# Substitutions at the interface of an antibody Fv with an endonuclease

The target was an endonuclease from unclassified Verrucomicrobiota.

Target sequence: MFHVYVLRSSKNGRRYIGSCQNIADRVRQHNNGVSKATRPGIPWSFIHTETFSTRAEAVRKEQYFKTGRGRDELNRLYW

Starting Fv, with each chain numbered sequentially: VH: EVQLVESGAEVKKPGASVKVSCKASGYTFTDHRITWVRQAPGQGLEWMGWIIPFSGNTNYAQRLQGRVTMTTDTSTSTAYMELRSLRSDDTAVYYCARGRFLLDGTIISQLDPWGQGTLVTVSS VL: DIQMTQSPSSLSASVGDRVTITCRASQSVYNFVNWYQQKPGKAPKLLISAASRLESGVPSRFSGSGSGTDFTLTISSLQPDDFATYYCQQMLLQPWTFGQGTKLEIK

Co-folded model of the target and the binder:
């Protein structure tokens, strides 16, 4: 199973969009500072997740959330 | 007052389809998910999926993939759940619920409110 | 799928008793846990969100605690209106799974 996730920083309010197979470890890894891209925004919390049976589906959805329409969807649901 | 009002009870034969409606009021329909949850007699709650009215995007429980379709009509603030190829073990009360997310010191996700439930009985 | 395991499945208690219902997640769900009350023939009613946030209009004798994998719903002094079935639910990952329920009956 492959997961697409959206994090929100409580420090700066930014969002981060990623994908993984083990979602429970992923936000802990981000909050432990192992990823350079998310280090400035620690701490992070999940706001959105979706689960897919294939990596291709997850990658497509990750890309969707990076489009204007995908961002509008997230803004509507999550402010 | 936020309300979700569902369509009336249905009796179906195996192999048929059912479409349950859920009319929302008291909030901006396109700002929140509609989630469907069912409960077989004497059993617990089973998540079926959700729909995002703004985009039409859906997420279905894997065991229902291929048999369920969720749609909305934003002009009437109404969500629909259609379940096809009905079996006797699809007999349940079908609930819609508003999926809501908010920030109040922490991120909060919840199902509130719920519709009154729609009994669907599948019998030969 | 994340499994939510409630304990006990049922219990009998008297008015005035302190009641504790537990819920264990098969993996960390952080604080993304809700508790619902359901009476026969009625839709579930949200009591607690984010593991510990008491919903508006819910009596203060209800409380929730926990994070990660272990969660607790407590009724400090049981009232007649509290005899119902209680469900925990995680909302971190789809499917948004529920516990199997805890039926609370009058002794």

All structures and binding effects described here were predicted by computation, and experiments might show otherwise.

## Contacts around target Phe46, Thr51 and Tyr78

The first design carried leucine in place of heavy Phe101, which lay against target Tyr78, and phenylalanine in place of light Tyr30, which hydrogen-bonded to the backbone of target Ala24 and touched target Val27 and Phe46. The modelled interface deteriorated, and the starting Fv remained the parent sequence. Both new side chains kept those neighbours, but the bond to Ala24 disappeared with the hydroxyl, and heavy Arg33 lost a hydrogen bond to target His48. Either loss may have contributed.

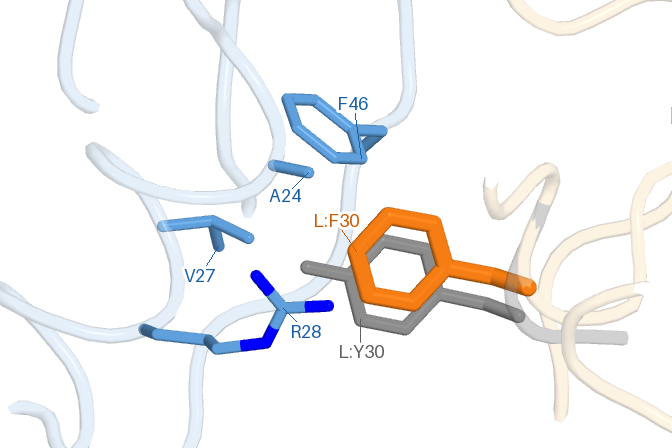
Phenylalanine (orange) in place of light Tyr30 (gray), with target Ala24, Val27 and Phe46 in blue. Only one of the repeated predictions is pictured each time, with dashes for its possible hydrogen bonds; the description keeps to bonds found in a majority of the models.

The next design had tyrosine in place of heavy His32, which only grazed target Leu77, and aspartate in place of light Gln94, which hydrogen-bonded to the backbone and side chain of target Thr49. The pair was predicted to impair binding and was not kept. The tyrosine stayed peripheral, while the aspartate bonded to target Thr51 instead and lay against target Glu50. This exchange of similar bonds did not explain the decline.

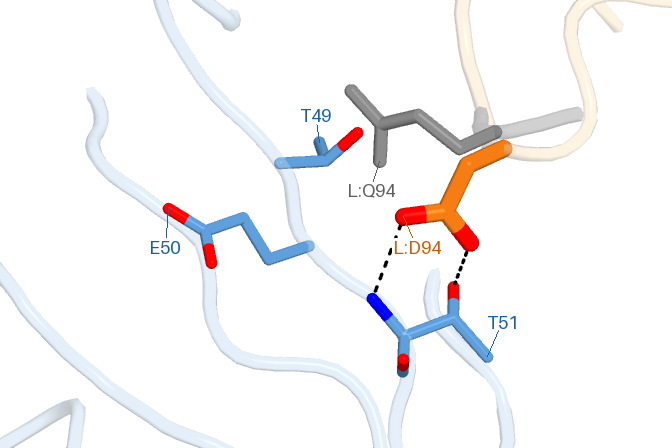
Aspartate in place of light Gln94, beside target Thr49, Glu50 and Thr51.

Aspartate was then tried in place of heavy Asn59, which made marginal contact with target Glu50 and Thr51. The design was expected to be a much weaker binder than the parent sequence. It could not be placed reliably on the target, perhaps because the new carboxylate was repelled by Glu50.

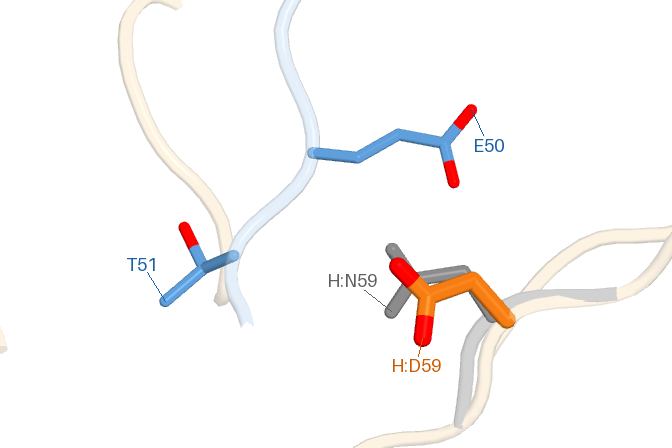
Aspartate in place of heavy Asn59, overlaid on the parent pose near target Glu50 and Thr51.

Valine in place of heavy Phe101, the neighbour of target Tyr78, was combined with arginine in place of light Leu93, which nestled among target His3, Ile23 and Thr49. The modelled interface deteriorated sharply. The Fv adopted a different pose, in which the valine had no consistent partner and the arginine lay against target Tyr78. A long, charged side chain may have suited the leucine's site poorly, although the loss of bulk at heavy position 101 could also have mattered.

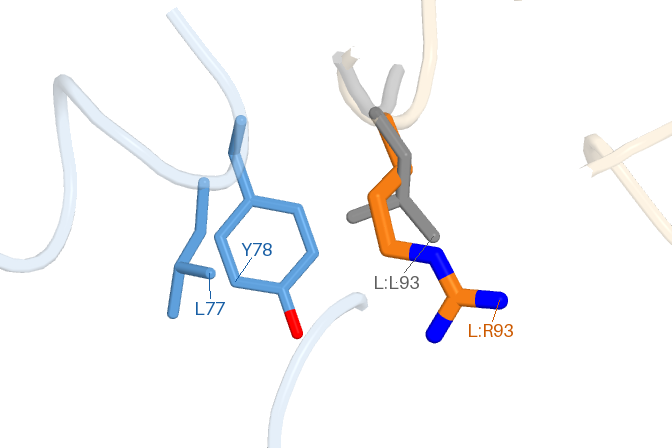
Arginine in place of light Leu93 near target Leu77 and Tyr78, with the parent overlaid on the variant's pose.

Another design placed methionine at the position of heavy Arg33, a CDR-H1 residue hydrogen-bonded to target His48 and Tyr78. This single substitution was predicted to be very harmful. The pose changed, and the methionine met target Pro43. Methionine is long and flexible like arginine but lacks its charge and hydrogen-bond donors, which suggested that the guanidinium group helped to orient the Fv.

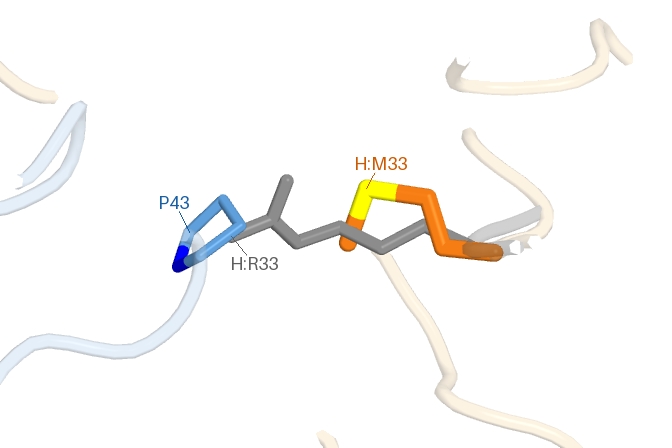
Methionine in place of heavy Arg33 beside target Pro43, with the parent overlaid on the variant's pose.

Three substitutions were next made together: glycine in place of heavy Asp31, tryptophan in place of heavy Phe101 and glycine in place of light Leu92. The aspartate had formed a salt bridge with target Arg76, and the phenylalanine had touched target Tyr78. The leucine had rested on target Phe46 while its backbone hydrogen-bonded to target Thr49. The combination was predicted to impair binding severely, and no dependable pose emerged. Lost charge pairing, more flexible loops and crowding by the indole were all possible causes.

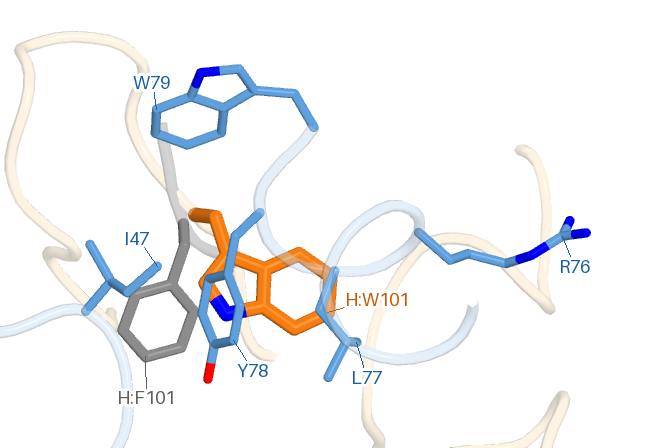
Tryptophan in place of heavy Phe101, superimposed on the parent pose near target Ile47, Tyr78 and Trp79.

Valine in place of heavy Arg33, the partner of target His48 and Tyr78, was accompanied by leucine in place of both light Gln27 and light Phe32. The glutamine had brushed target Ile23 and Ala24, and the phenylalanine had lain against target Phe46. A far weaker binder was expected, and its position on the target was uncertain. Removing the arginine's hydrogen bonds might have been enough, given the methionine result, but the light-chain substitutions were not tested separately.

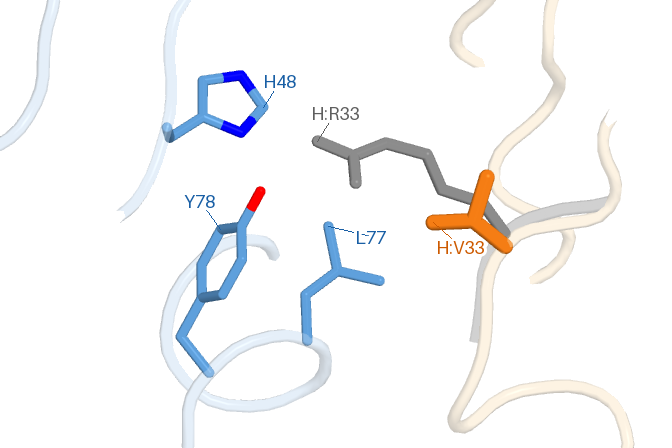
Valine in place of heavy Arg33, overlaid on the parent pose with target His48, Leu77 and Tyr78.

## CDR-H2, CDR-H3 and the target's C-terminal region

Glutamine was introduced in place of heavy Asn57, which hydrogen-bonded to target Tyr64 and Glu73. The substitution was predicted to be strongly harmful, and the complex could not be modelled with confidence. Because glutamine carries the same amide one methylene further out, this site probably depended on the exact reach of the side chain.

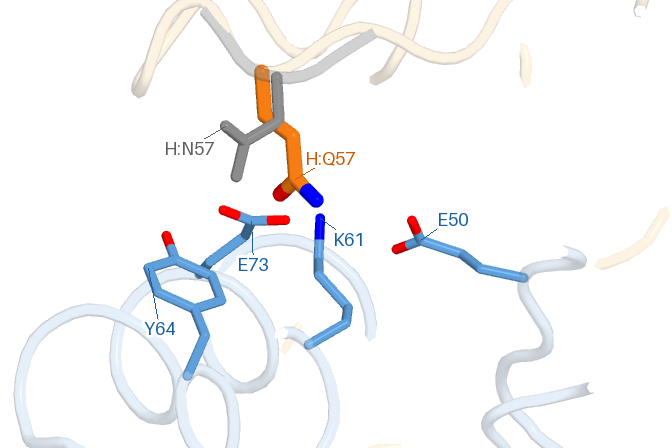
Glutamine in place of heavy Asn57, superimposed on the parent pose near target Tyr64 and Glu73.

The following design had leucine in place of heavy Phe101, arginine in place of heavy Leu103 and glutamine in place of light Leu92. The original side chains had, respectively, touched target Tyr78, grazed target Arg8 and rested on target Phe46. The modelled interface deteriorated greatly, leaving no trustworthy pose. The arginine may have brought like charges together near Arg8, and the glutamine may have been too polar for Phe46. The starting Fv was still the parent sequence.

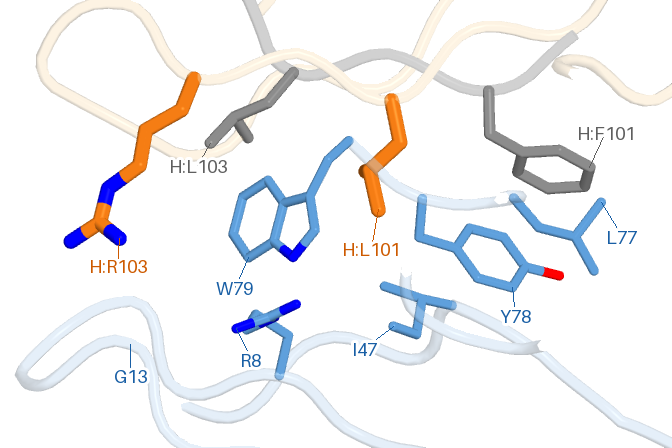
Leucine in place of heavy Phe101 and arginine in place of heavy Leu103, with target Arg8, Ile47, Tyr78 and Trp79.

Leucine in place of heavy Phe101 was also combined with histidine in place of heavy Ser109 and aspartate in place of light Gln94. The phenylalanine had touched target Tyr78, the serine had made no lasting target contact, and the glutamine had bonded to target Thr49. This set was predicted to improve binding, and the design became the parent sequence.

Heavy Leu101 now fitted among target Ile47, Tyr78 and Trp79. Heavy His109 hydrogen-bonded to the backbone of target Phe46 and leaned on Ile47, while light Asp94 bonded to the backbone and side chain of target Thr51. The histidine was a plausible contributor, since it reached a strand that serine had not engaged and its two companions had each appeared in designs that fared worse. It was never tested alone, however, so the gain could be assigned only to the set.

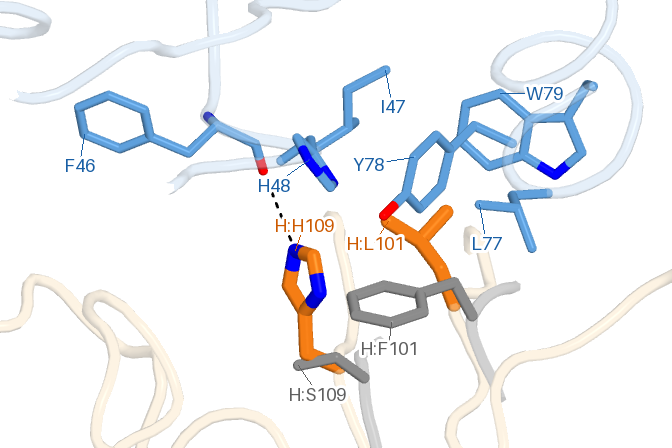
Leucine in place of heavy Phe101 and histidine in place of heavy Ser109, with target Phe46, Ile47, Tyr78 and Trp79.

On this background, lysine was tried in place of heavy Phe54, whose ring lay across Asp72, Glu73 and Arg76 of a target helix. The result was expected to be a much weaker binder, and no reliable placement was found. Despite the two nearby acids, this surface seemed to favor a flat ring over a flexible cation, which Arg76 might also have repelled.

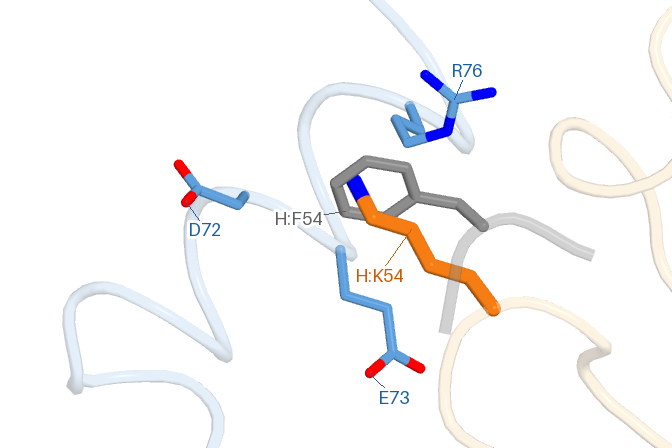
Lysine in place of heavy Phe54, with target Asp72, Glu73 and Arg76.

Glutamine in place of heavy Arg33 was paired with isoleucine in place of heavy Leu101. Both original residues had contacted target Tyr78, and the leucine had also reached target Ile47 and Trp79. Together the substitutions were predicted to impair binding greatly, and the pose was left in doubt. Glutamine may have lacked the necessary length and charge, consistent with the other replacements of Arg33, and the β-branched isoleucine may have fitted less well than leucine.

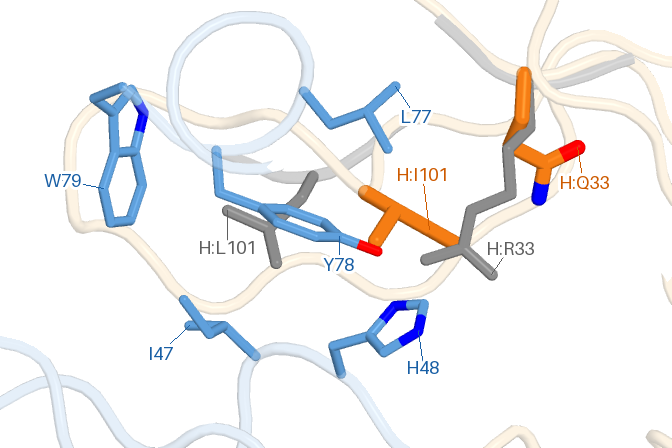
Isoleucine in place of heavy Leu101 and glutamine in place of heavy Arg33, overlaid on the parent pose near target Ile47, His48, Tyr78 and Trp79.

## CDR-L1 and the heavy-chain loops

One design combined proline in place of heavy Asp31, leucine in place of light Ser28 and arginine in place of light Leu93. The aspartate had paired with target Arg76, the serine had lacked a regular partner, and Leu93 had contacted target His3, Ile23 and Thr49. These changes were predicted to be highly harmful and gave no convincing pose. Loss of the salt bridge and a charge at light position 93 were both plausible causes. Each had featured in an earlier large decline, though neither in isolation.

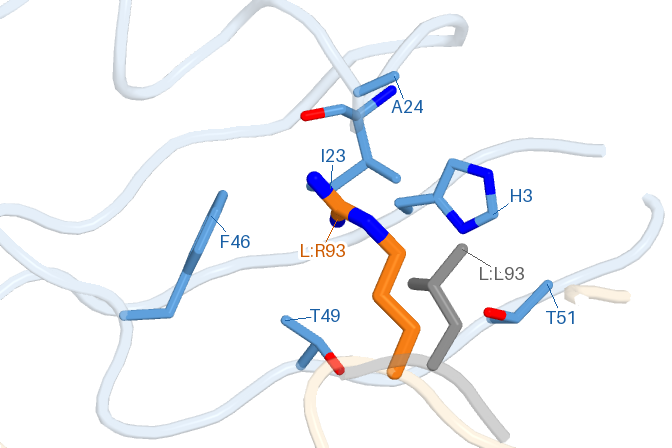
Arginine in place of light Leu93, superimposed on the parent pose among target His3, Ile23 and Thr49.

Next came valine in place of heavy Ile52, which touched target Glu73 and Leu77, with phenylalanine in place of heavy Ile107, which touched target Ser45, Ile47 and Trp79. The modelled interface deteriorated markedly. The valine kept both partners, whereas the phenylalanine retained only Ile47 and picked up target Arg8. Heavy Leu101 and Leu103 also lost contact with Trp79. The larger ring may have disrupted the nonpolar cluster around that tryptophan, although a cost from the valine could not be excluded.

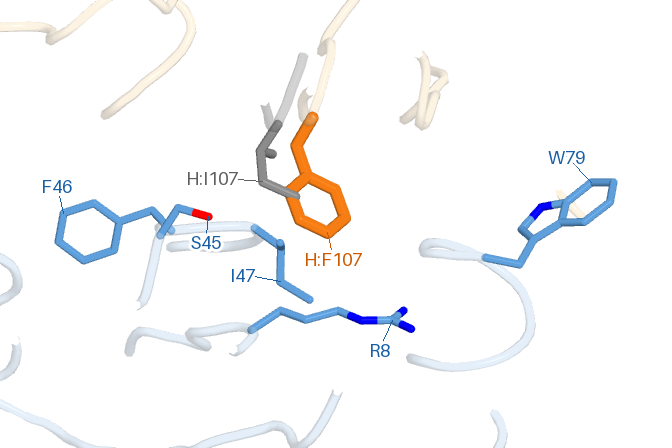
Phenylalanine in place of heavy Ile107, with target Arg8, Ser45, Ile47 and Trp79.

A further design contained histidine in place of heavy Ser55, arginine in place of light Tyr30 and tryptophan in place of light Leu92. The serine had hydrogen-bonded to target Glu73, the tyrosine had covered target Ala24, Val27 and Phe46, and the leucine had also touched Phe46. This Fv was expected to be a far weaker binder, and its contacts could not be assigned reliably. Added charge and bulk around Phe46 offered one explanation, and a poor fit of histidine beside Glu73 another.

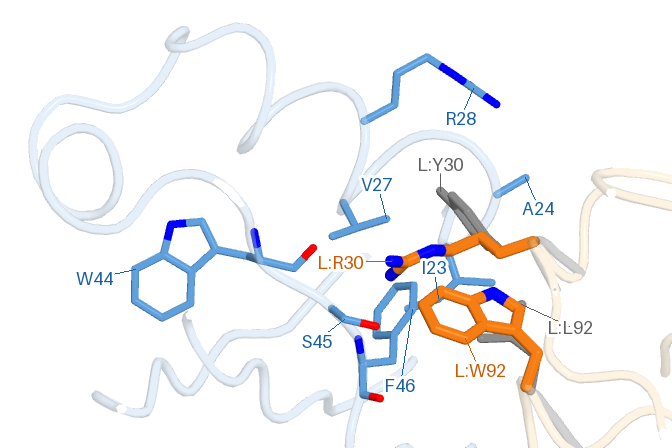
Arginine in place of light Tyr30 and tryptophan in place of light Leu92, overlaid on the parent pose near target Ile23, Ala24, Val27 and Phe46.

Phenylalanine in place of light Tyr30 was then examined alone, removing the hydroxyl that bonded to the backbone of target Ala24. The substitution was predicted to be helpful and entered the parent sequence. The ring lay against target Ala24, Val27 and Phe46. Elsewhere, heavy Ile107 gained contact with Phe46, as did light Asp94 with target Glu50. Nonpolar packing apparently mattered more here than the hydrogen bond, which may not have repaid the cost of desolvating the hydroxyl. The decline in the first design could therefore have reflected its accompanying substitution or its different background.

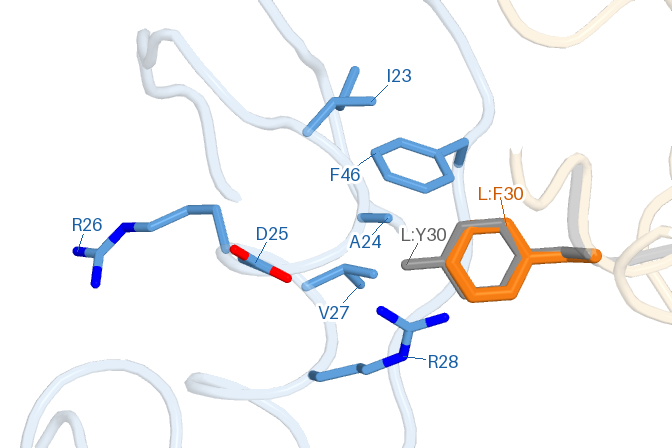
Phenylalanine in place of light Tyr30, beside target Ala24, Val27 and Phe46.

Asparagine in place of heavy Ser55, which bonded to target Glu73, was combined with tyrosine in place of heavy Gly99, which had no persistent target contact. The modelled interface improved, and both substitutions were retained. The asparagine hydrogen-bonded to target Tyr64 as well as Glu73, while the tyrosine only skimmed target Ile47 and Tyr78. The added bond was a possible explanation, but replacing glycine might also have stiffened CDR-H3, and the two effects were not separated.

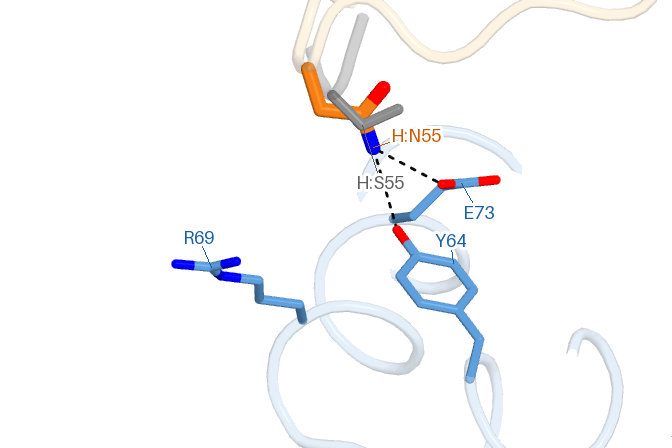
Asparagine in place of heavy Ser55, with target Tyr64, Arg69 and Glu73.

## The interface as a whole

That last design was the best overall, with a confidently modelled interface, and was expected to be a much stronger binder than the starting Fv. It carried heavy Asn55, Tyr99, Leu101 and His109, together with light Phe30 and Asp94.

Final sequence: VH: EVQLVESGAEVKKPGASVKVSCKASGYTFTDHRITWVRQAPGQGLEWMGWIIPFNGNTNYAQRLQGRVTMTTDTSTSTAYMELRSLRSDDTAVYYCARYRLLLDGTIIHQLDPWGQGTLVTVSS VL: DIQMTQSPSSLSASVGDRVTITCRASQSVFNFVNWYQQKPGKAPKLLISAASRLESGVPSRFSGSGSGTDFTLTISSLQPDDFATYYCQQMLLDPWTFGQGTKLEIK

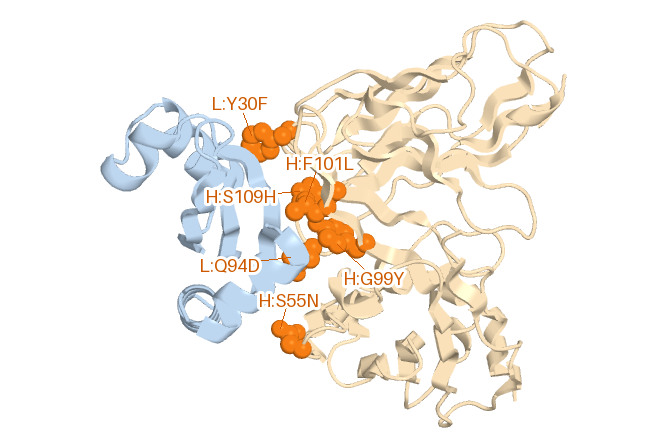
The final complex, with the target in pale blue, the Fv in pale orange and the side chains that differ from the start as orange spheres.

Along the target's C-terminal region, the predictions favored well-placed polar groups next to nonpolar packing. Short amides at heavy positions 55 and 57 bonded to target Tyr64 and Glu73, heavy Thr30 and Asp31 engaged target Arg76, and heavy Arg33 bonded to target Tyr78. Heavy Ile52 and the ring of heavy Phe54 covered the helix around Glu73.

Around target Ile47 and Trp79, they favored aliphatic side chains at heavy positions 101, 103 and 107, with heavy His109 reaching the backbone of target Phe46. The patch formed by target Ile23, Ala24, Val27 and Phe46 suited phenylalanines at light positions 30 and 32 and leucines at light positions 92 and 93. Light Asp94 supplied hydrogen bonds further along the strand, at target Thr51.

The clearest changes to avoid, each predicted to be very harmful alone, were removing the guanidinium of heavy Arg33, lengthening heavy Asn57, exchanging heavy Phe54 for lysine and placing an acid at heavy position 59. On the less direct evidence of combined substitutions, the predictions also disfavored losing heavy Asp31, enlarging heavy Ile107, replacing light Leu92 and introducing arginine at light position 30 or 93.